Mutations in a nanobody against a PARP-type domain-containing protein

The target was a PARP-type domain-containing protein from Bacteria candidate phyla.

Target sequence: MDEHTLREKARSVLHNGKLPNRRPDRTWGGPGVGAACAICDLPVARDQMEFEIQFVRDGDSPGLDKYHVHIRCFAAWELERKRDEH

Starting nanobody, numbered sequentially along the chain: ELQLVESGGGLVQAGGSLTVSCAASGFTISDVFTGWSRQAPGKERELVAMILPDGSTVYADTVEGRFTISRDNAKNTLYLQMNSLKPEDTAMYYCVAFLDNDDDDDVDDQEYWGQGTQVTVSG

Predicted starting complex, target first:
């Protein structure tokens, strides 16, 4: 999948609210576990590396939201997110 | 031929500092996603630091504030400056690159790994 397509998917995820539009609170890189990538919806295979990104929820509904992403998908999302921050 | 060659590993006392290097050939490091991974005996590989084409960086929680990834584009070389080293940082350190695979339907990056350089933190 080319970088243009990944950038388009990342922009969609930023604008539709599927992921929080902010820096993850925690990031861990390691082998994939077969979970669907939060950005492209394709699985992150066990022979690939992934990022697991985590967002802490405060206030009335405390919790921890975890997402799995391909390395390239995360990079595309990070680049698009920073562009939107201006 | 695409190659990643790590160097600079060694024995260091806890609290000390060390810089490891990765010389890349066959591609331009500023065009792709590159980083450092490590594997301690009996543990899974762990990505510890990554630098994106725009120069922004990502760190694992366990090294943030202590490790700094950087690159020298003129030398096509990636660096990891490691400060405040702990015995838990003992591992084989690998340079990794994530290159675009031209296959249409996958986010199936080609992951390229160097041979590794050993970092041993005593004390």

All structures and binding effects described here were predicted by computation, and none was measured in the laboratory.

The first mutant combined D108A and D109F in CDR3. D108 had grazed target Q48, while D109 lay against target R72 in a salt bridge. Checked in silico, the pair looked like a downgrade. The mutant could not be placed reliably on the target, so the loss of the charge pair was only a plausible explanation.

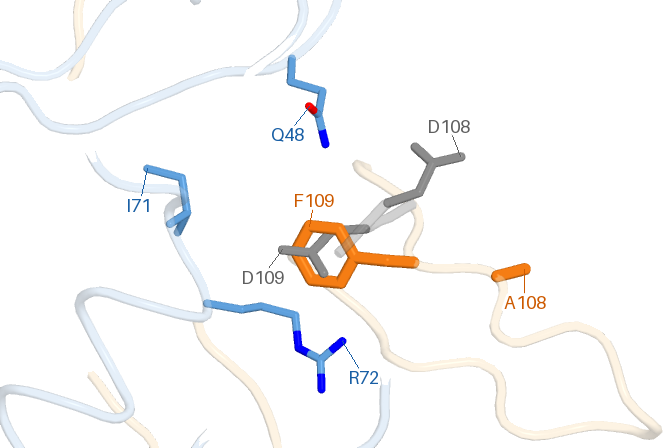
D108A and D109F laid onto the earlier pose near target Q48, I71 and R72, with old side chains gray, new ones orange and target residues blue. Only one of the repeated predictions is pictured each time, with dashes for its possible hydrogen bonds; a bond that most other predictions lack is treated as absent in the text.

L52I changed a CDR2 leucine that rested on the target's helical residues A75, E78 and L79. Against the starting design, it was predicted to bind about equally well, and was not kept. The isoleucine only brushed A75 and E78, suggesting that looser packing was tolerated here.

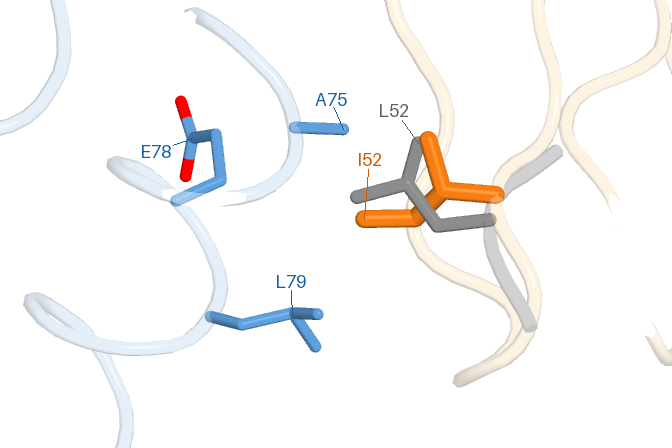
L52I beside target A75, E78 and L79.

V58I, also in CDR2, enlarged a valine lying against target F51 and F74. The computed effect on binding was favorable, and the mutation was carried forward. Isoleucine met the same aromatic rings, and its extra carbon probably filled the space beside them more completely.

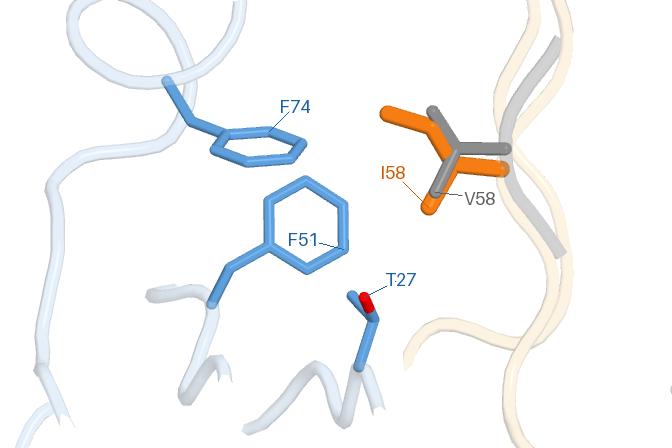
V58I beside target T27, F51 and F74.

In CDR1, F33I replaced a ring that sat against target R72 and A75. With this mutation, engagement with the target was expected to improve, and it joined the best design so far. I33 kept the same partners. Elsewhere, binder M50 gained contact with target I71 and binder D61 hydrogen-bonded to the backbone of target T27, while binder L47 and F98 left target M49. The smaller side chain may have let the nanobody settle differently.

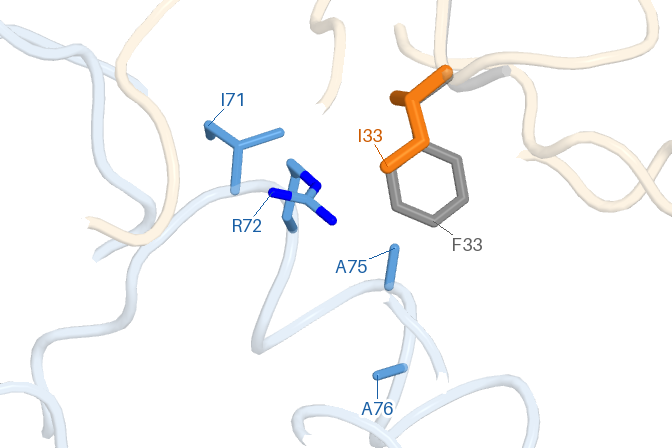
F33I beside target I71, R72, A75 and A76.

The next mutant paired D100I with D108E in CDR3. D100 had formed a salt bridge with target R72, and D108 lay at the edge of target Q48. After these mutations, predicted affinity was lower. I100 touched target E3 and R72 but could not pair with the arginine's charge, and E108 reached Q48 while approaching the acidic target D47. Either the lost attraction or the new repulsion could have been responsible.

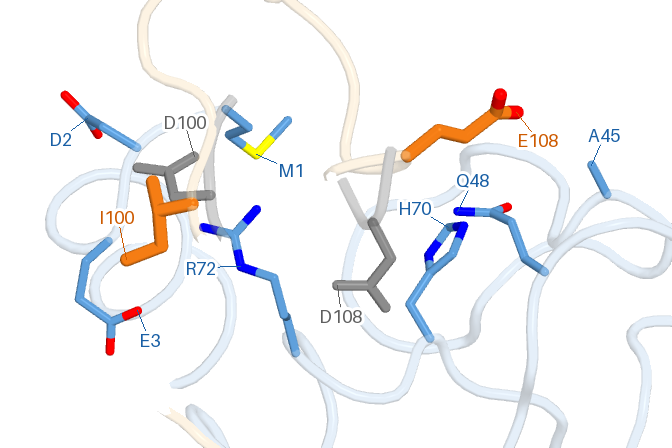
D100I and D108E near target E3, Q48, H70 and R72.

L52V shortened the CDR2 leucine lying along target A75, E78 and L79. This variant roughly kept its modelled affinity and was not adopted. Valine retained only A75, and binder D54 lost its salt bridge to target K82, while binder D108 picked up target I71. Again the site seemed forgiving of reduced packing.

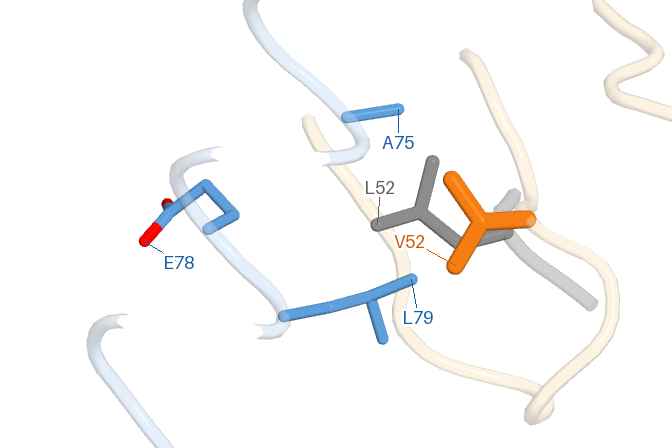
L52V beside target A75, E78 and L79.

V107L enlarged a CDR3 valine nestled among target M1, L6, C40, H70 and C73. In silico it looked like a wash, so valine stayed. Leucine kept those neighbors and added a backbone hydrogen bond to target Q48. Target E78 exchanged binder L52 for I58, and the bridge from binder D54 to target K82 disappeared, so gains and losses may have cancelled.

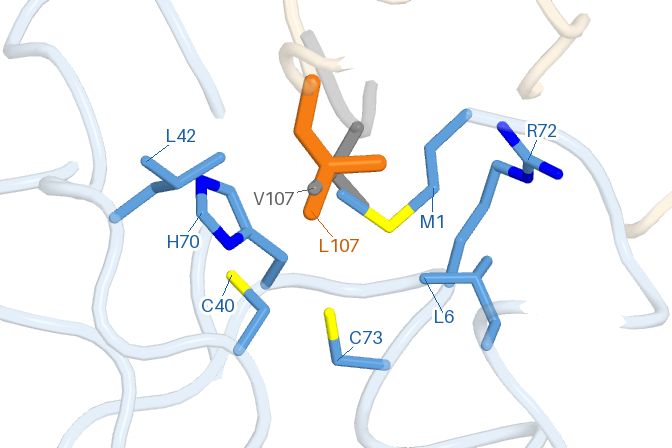
V107L among target M1, L6, C40, H70 and C73.

Y59H altered a CDR2 tyrosine that only skimmed target T27. Compared with the best design so far, the mutant was predicted to bind about as well, and was set aside. Histidine made the same glancing contact, as one might expect at a peripheral position.

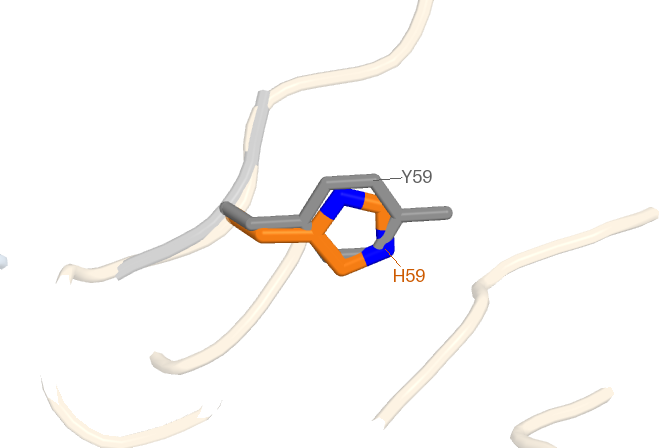
Y59H, with no target residue near enough to draw.

D105G removed a CDR3 carboxylate that lay loosely by target M1 and L42. It had essentially no computed effect on binding and was not retained. Glycine remained just within reach of both, suggesting that the side chain had contributed little.

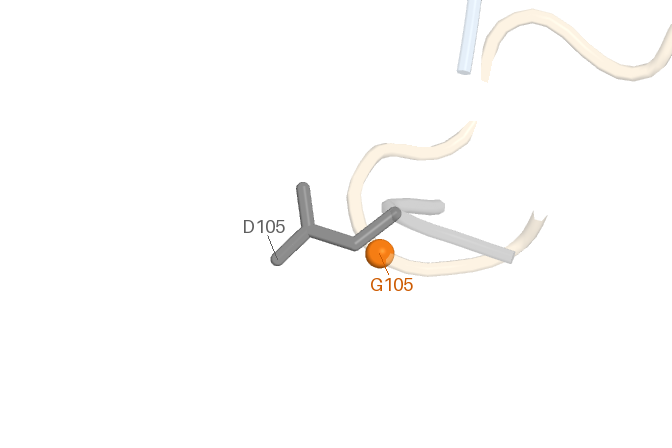
D105G, with no target residue near enough to draw.

In the same loop, N101G removed an asparagine in light contact with target M1 and R72. Engagement was expected to be preserved, and the best design so far stood. Glycine made no persistent contact, binder D100 gained a hydrogen bond to the M1 backbone, and binder L52 left target E78. The asparagine appeared dispensable.

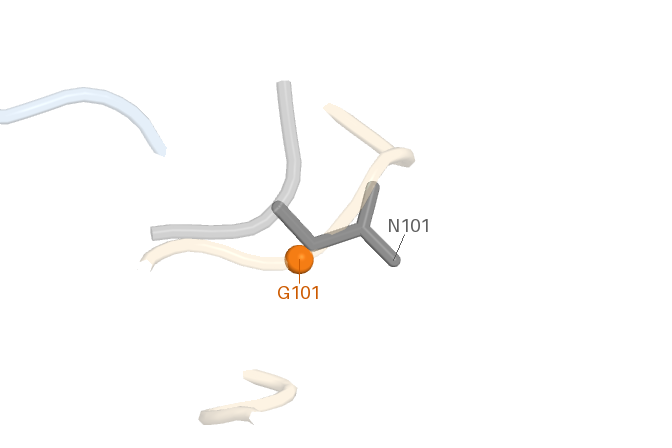
N101G, with no target residue near enough to draw.

F98L and D108Y came together in CDR3, where F98 had leaned on target I71 and D108 had grazed target Q48. Predicted affinity fell after the change. L98 still met I71, and Y108 lay against target P43, Q48 and H70, hydrogen-bonding to the P43 backbone. Despite these and other gains, binder I33, L52 and D54 lost their respective interactions with target A75, E78 and K82. A poorer fit along that helix may have outweighed the additions, though neither mutation could be singled out.

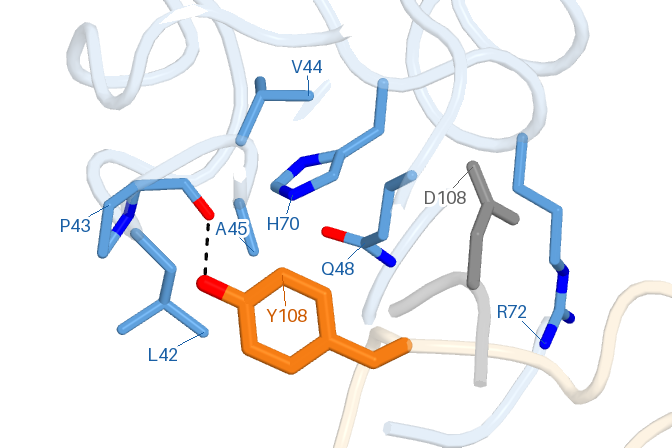
D108Y near target P43, Q48 and H70.

L52I returned alongside V107I. L52 had rested on target A75, E78 and L79, and V107 in the pocket of target M1, L6, C40, H70 and C73. The double mutant gained predicted affinity, and both mutations were kept. I52 held all the leucine's partners, while I107 sat against L6 and H70 with a backbone hydrogen bond to target Q48. Binder F98 also regained target M49. The earlier neutral result for L52I pointed toward V107I, but it came from a different background and did not settle the credit.

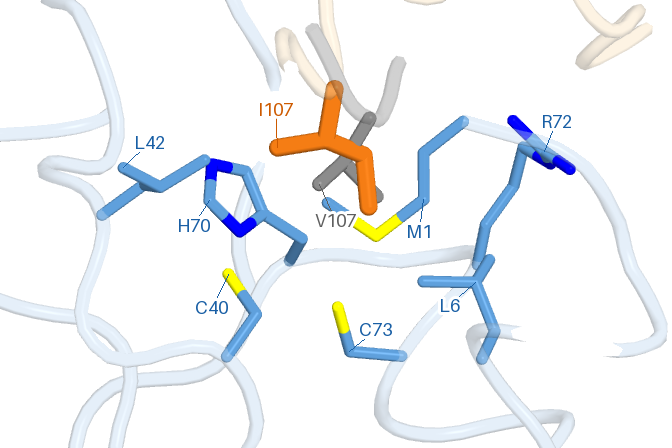
V107I among target M1, L6, C40, H70 and C73.

D100P was then combined with the reversion I107V. D100 had bridged to target R72, and I107 had contacted target L6, H70 and Q48. The computational check showed little difference, so D100 and I107 remained. Proline scarcely reached R72, valine recovered its broader pocket contacts while keeping the Q48 bond, and binder I33 gained target I71. The salt bridge thus seemed replaceable in this setting, and isoleucine at 107 not essential.

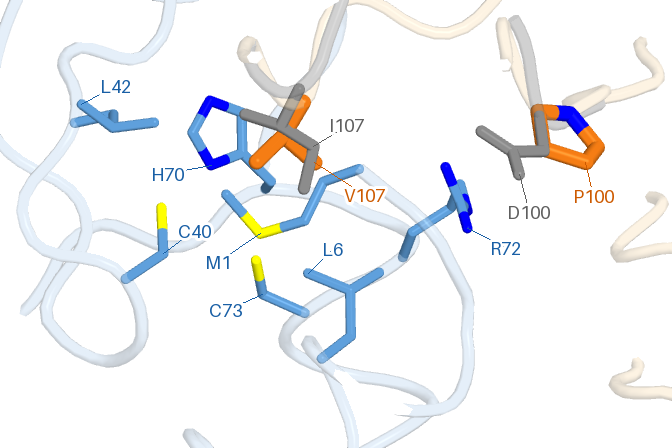
D100P and I107V near target L6, C40, H70, R72 and C73.

I58H put a polar ring where the CDR2 isoleucine met target F51 and F74. Relative to the best design so far, it was predicted to bind worse. Histidine touched F74 and target E78 but lost F51. Binder M50 shifted from target I71 to F74, and binder E64 lost its salt bridge to target R23. This aromatic patch apparently preferred an aliphatic partner, consistent with V58I.

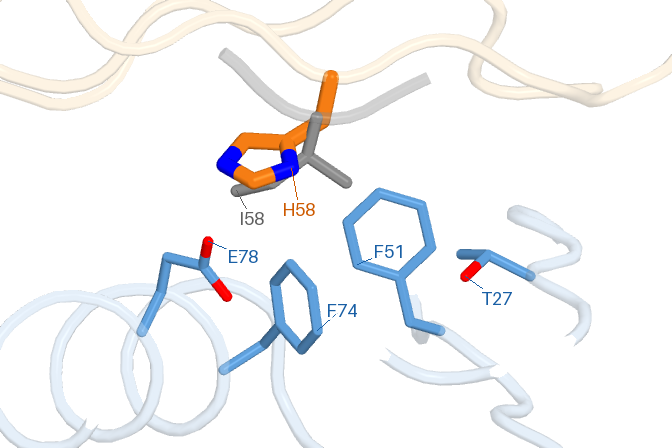
I58H beside target T27, F51, F74 and E78.

L99P and E111Q changed opposite ends of CDR3. L99 had no lasting target contact, whereas E111 lay against target M49 and hydrogen-bonded to its backbone. The modelled effect was favorable, and both were carried forward. P99 brushed target R72, and Q111 bonded to the backbone of target D47. Binder D109 gave up R72, salt bridge included, and binder D100 came near the like-charged target E3, so the contacts alone did not explain the gain. Proline may have stiffened the loop, or the neutral amide may have sat more easily near D47.

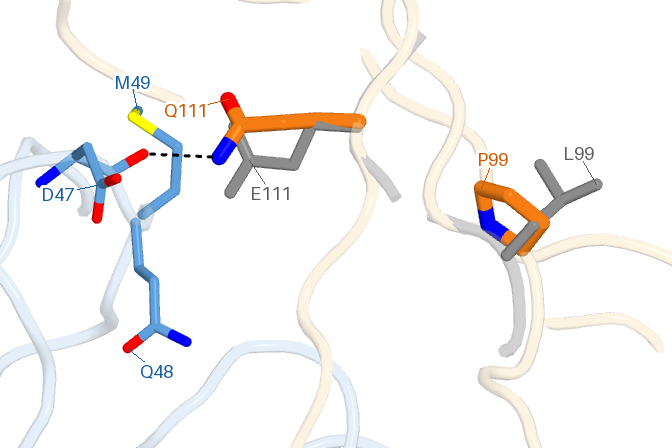
L99P and E111Q, with target D47, Q48 and M49.

The next mutant carried I33V in CDR1 and F98M in CDR3. I33 had pressed on target R72 and A75, and F98 on target M49 and I71. With these mutations, engagement was expected to be severely impaired. V33 only grazed I71 and A75, M98 touched I71 and R72 but not M49, and binder Q111 lost its bond to target D47. Together, the shorter branch and the missing ring probably loosened the central packing.

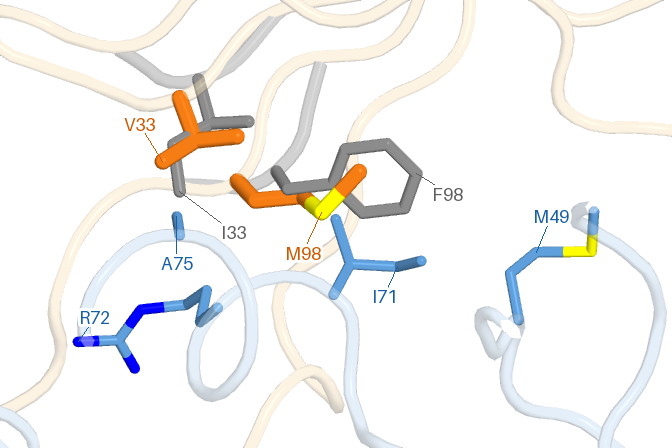
I33V and F98M beside target M49, I71, R72 and A75.

I52Y and P99E replaced the CDR2 isoleucine on target A75 and L79 and the CDR3 proline skimming target R72. Afterward, predicted affinity was far lower. Tyrosine kept only A75, and glutamate found no stable partner. Among other shifts, binder M50 lost target I71, and binder D61 lost its backbone bond to target T27. The bulky ring may have fitted the helix poorly, or the loop may have missed its proline.

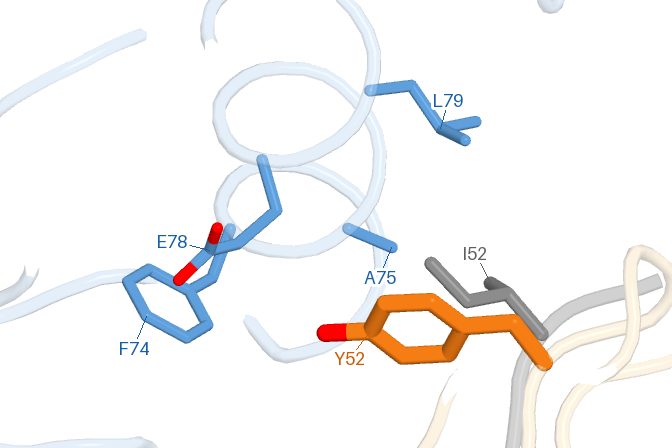
I52Y beside target F74, A75, E78 and L79.

F98Y and D109E each extended a CDR3 side chain. F98 had contacted target M49 and I71, while D109 by now lay against target Q48 and bonded to the M49 backbone. This variant lost modelled affinity. Y98 retained only I71, E109 hardly reached Q48, and binder W113 also left M49. The added hydroxyl, the longer acid or both likely disturbed the fit around that methionine.

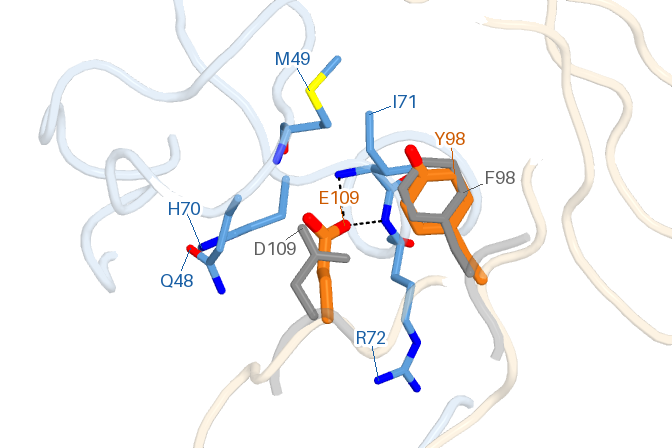
F98Y and D109E near target Q48, M49 and I71.

The best design overall carried F33I, L52I, V58I, L99P, V107I and E111Q. It was predicted to bind far better than the starting nanobody, with a confidently modelled interface.

Final sequence: ELQLVESGGGLVQAGGSLTVSCAASGFTISDVITGWSRQAPGKERELVAMIIPDGSTIYADTVEGRFTISRDNAKNTLYLQMNSLKPEDTAMYYCVAFPDNDDDDDIDDQQYWGQGTQVTVSG

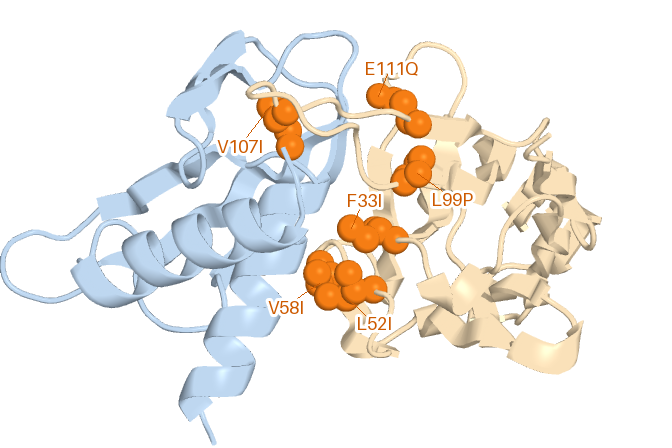
The final complex, with the target pale blue, the binder pale orange and side chains that differ from the start as orange spheres.

The predictions favored closely fitted hydrophobic side chains over target M49, F51, I71, F74 and A75. On the binder, that meant isoleucine at 33 and 58 and phenylalanine at 98, supported by L47, M50 and W113. Binder positions 52 and 107 accepted valine, leucine or isoleucine, with a gain when both became isoleucine, and P99 with Q111 was favored as a pair. Polar contacts from residues never mutated surrounded this core: binder D61 and E64 bridged to target R26 and R23, binder S56 bonded to target K82, and the backbones of binder L47, D61 and D106 paired with target G29, T27 and M1.

The predictions argued against histidine at binder position 58, and most strongly against I33V with F98M and I52Y with P99E. Every replacement of binder F98, D108 or D109 also fared worse, though always alongside another mutation. An acid facing target R72 persisted at binder position 100, but individual salt bridges could be traded away, and preserving the hydrophobic fit seemed to matter more than adding contacts at its rim.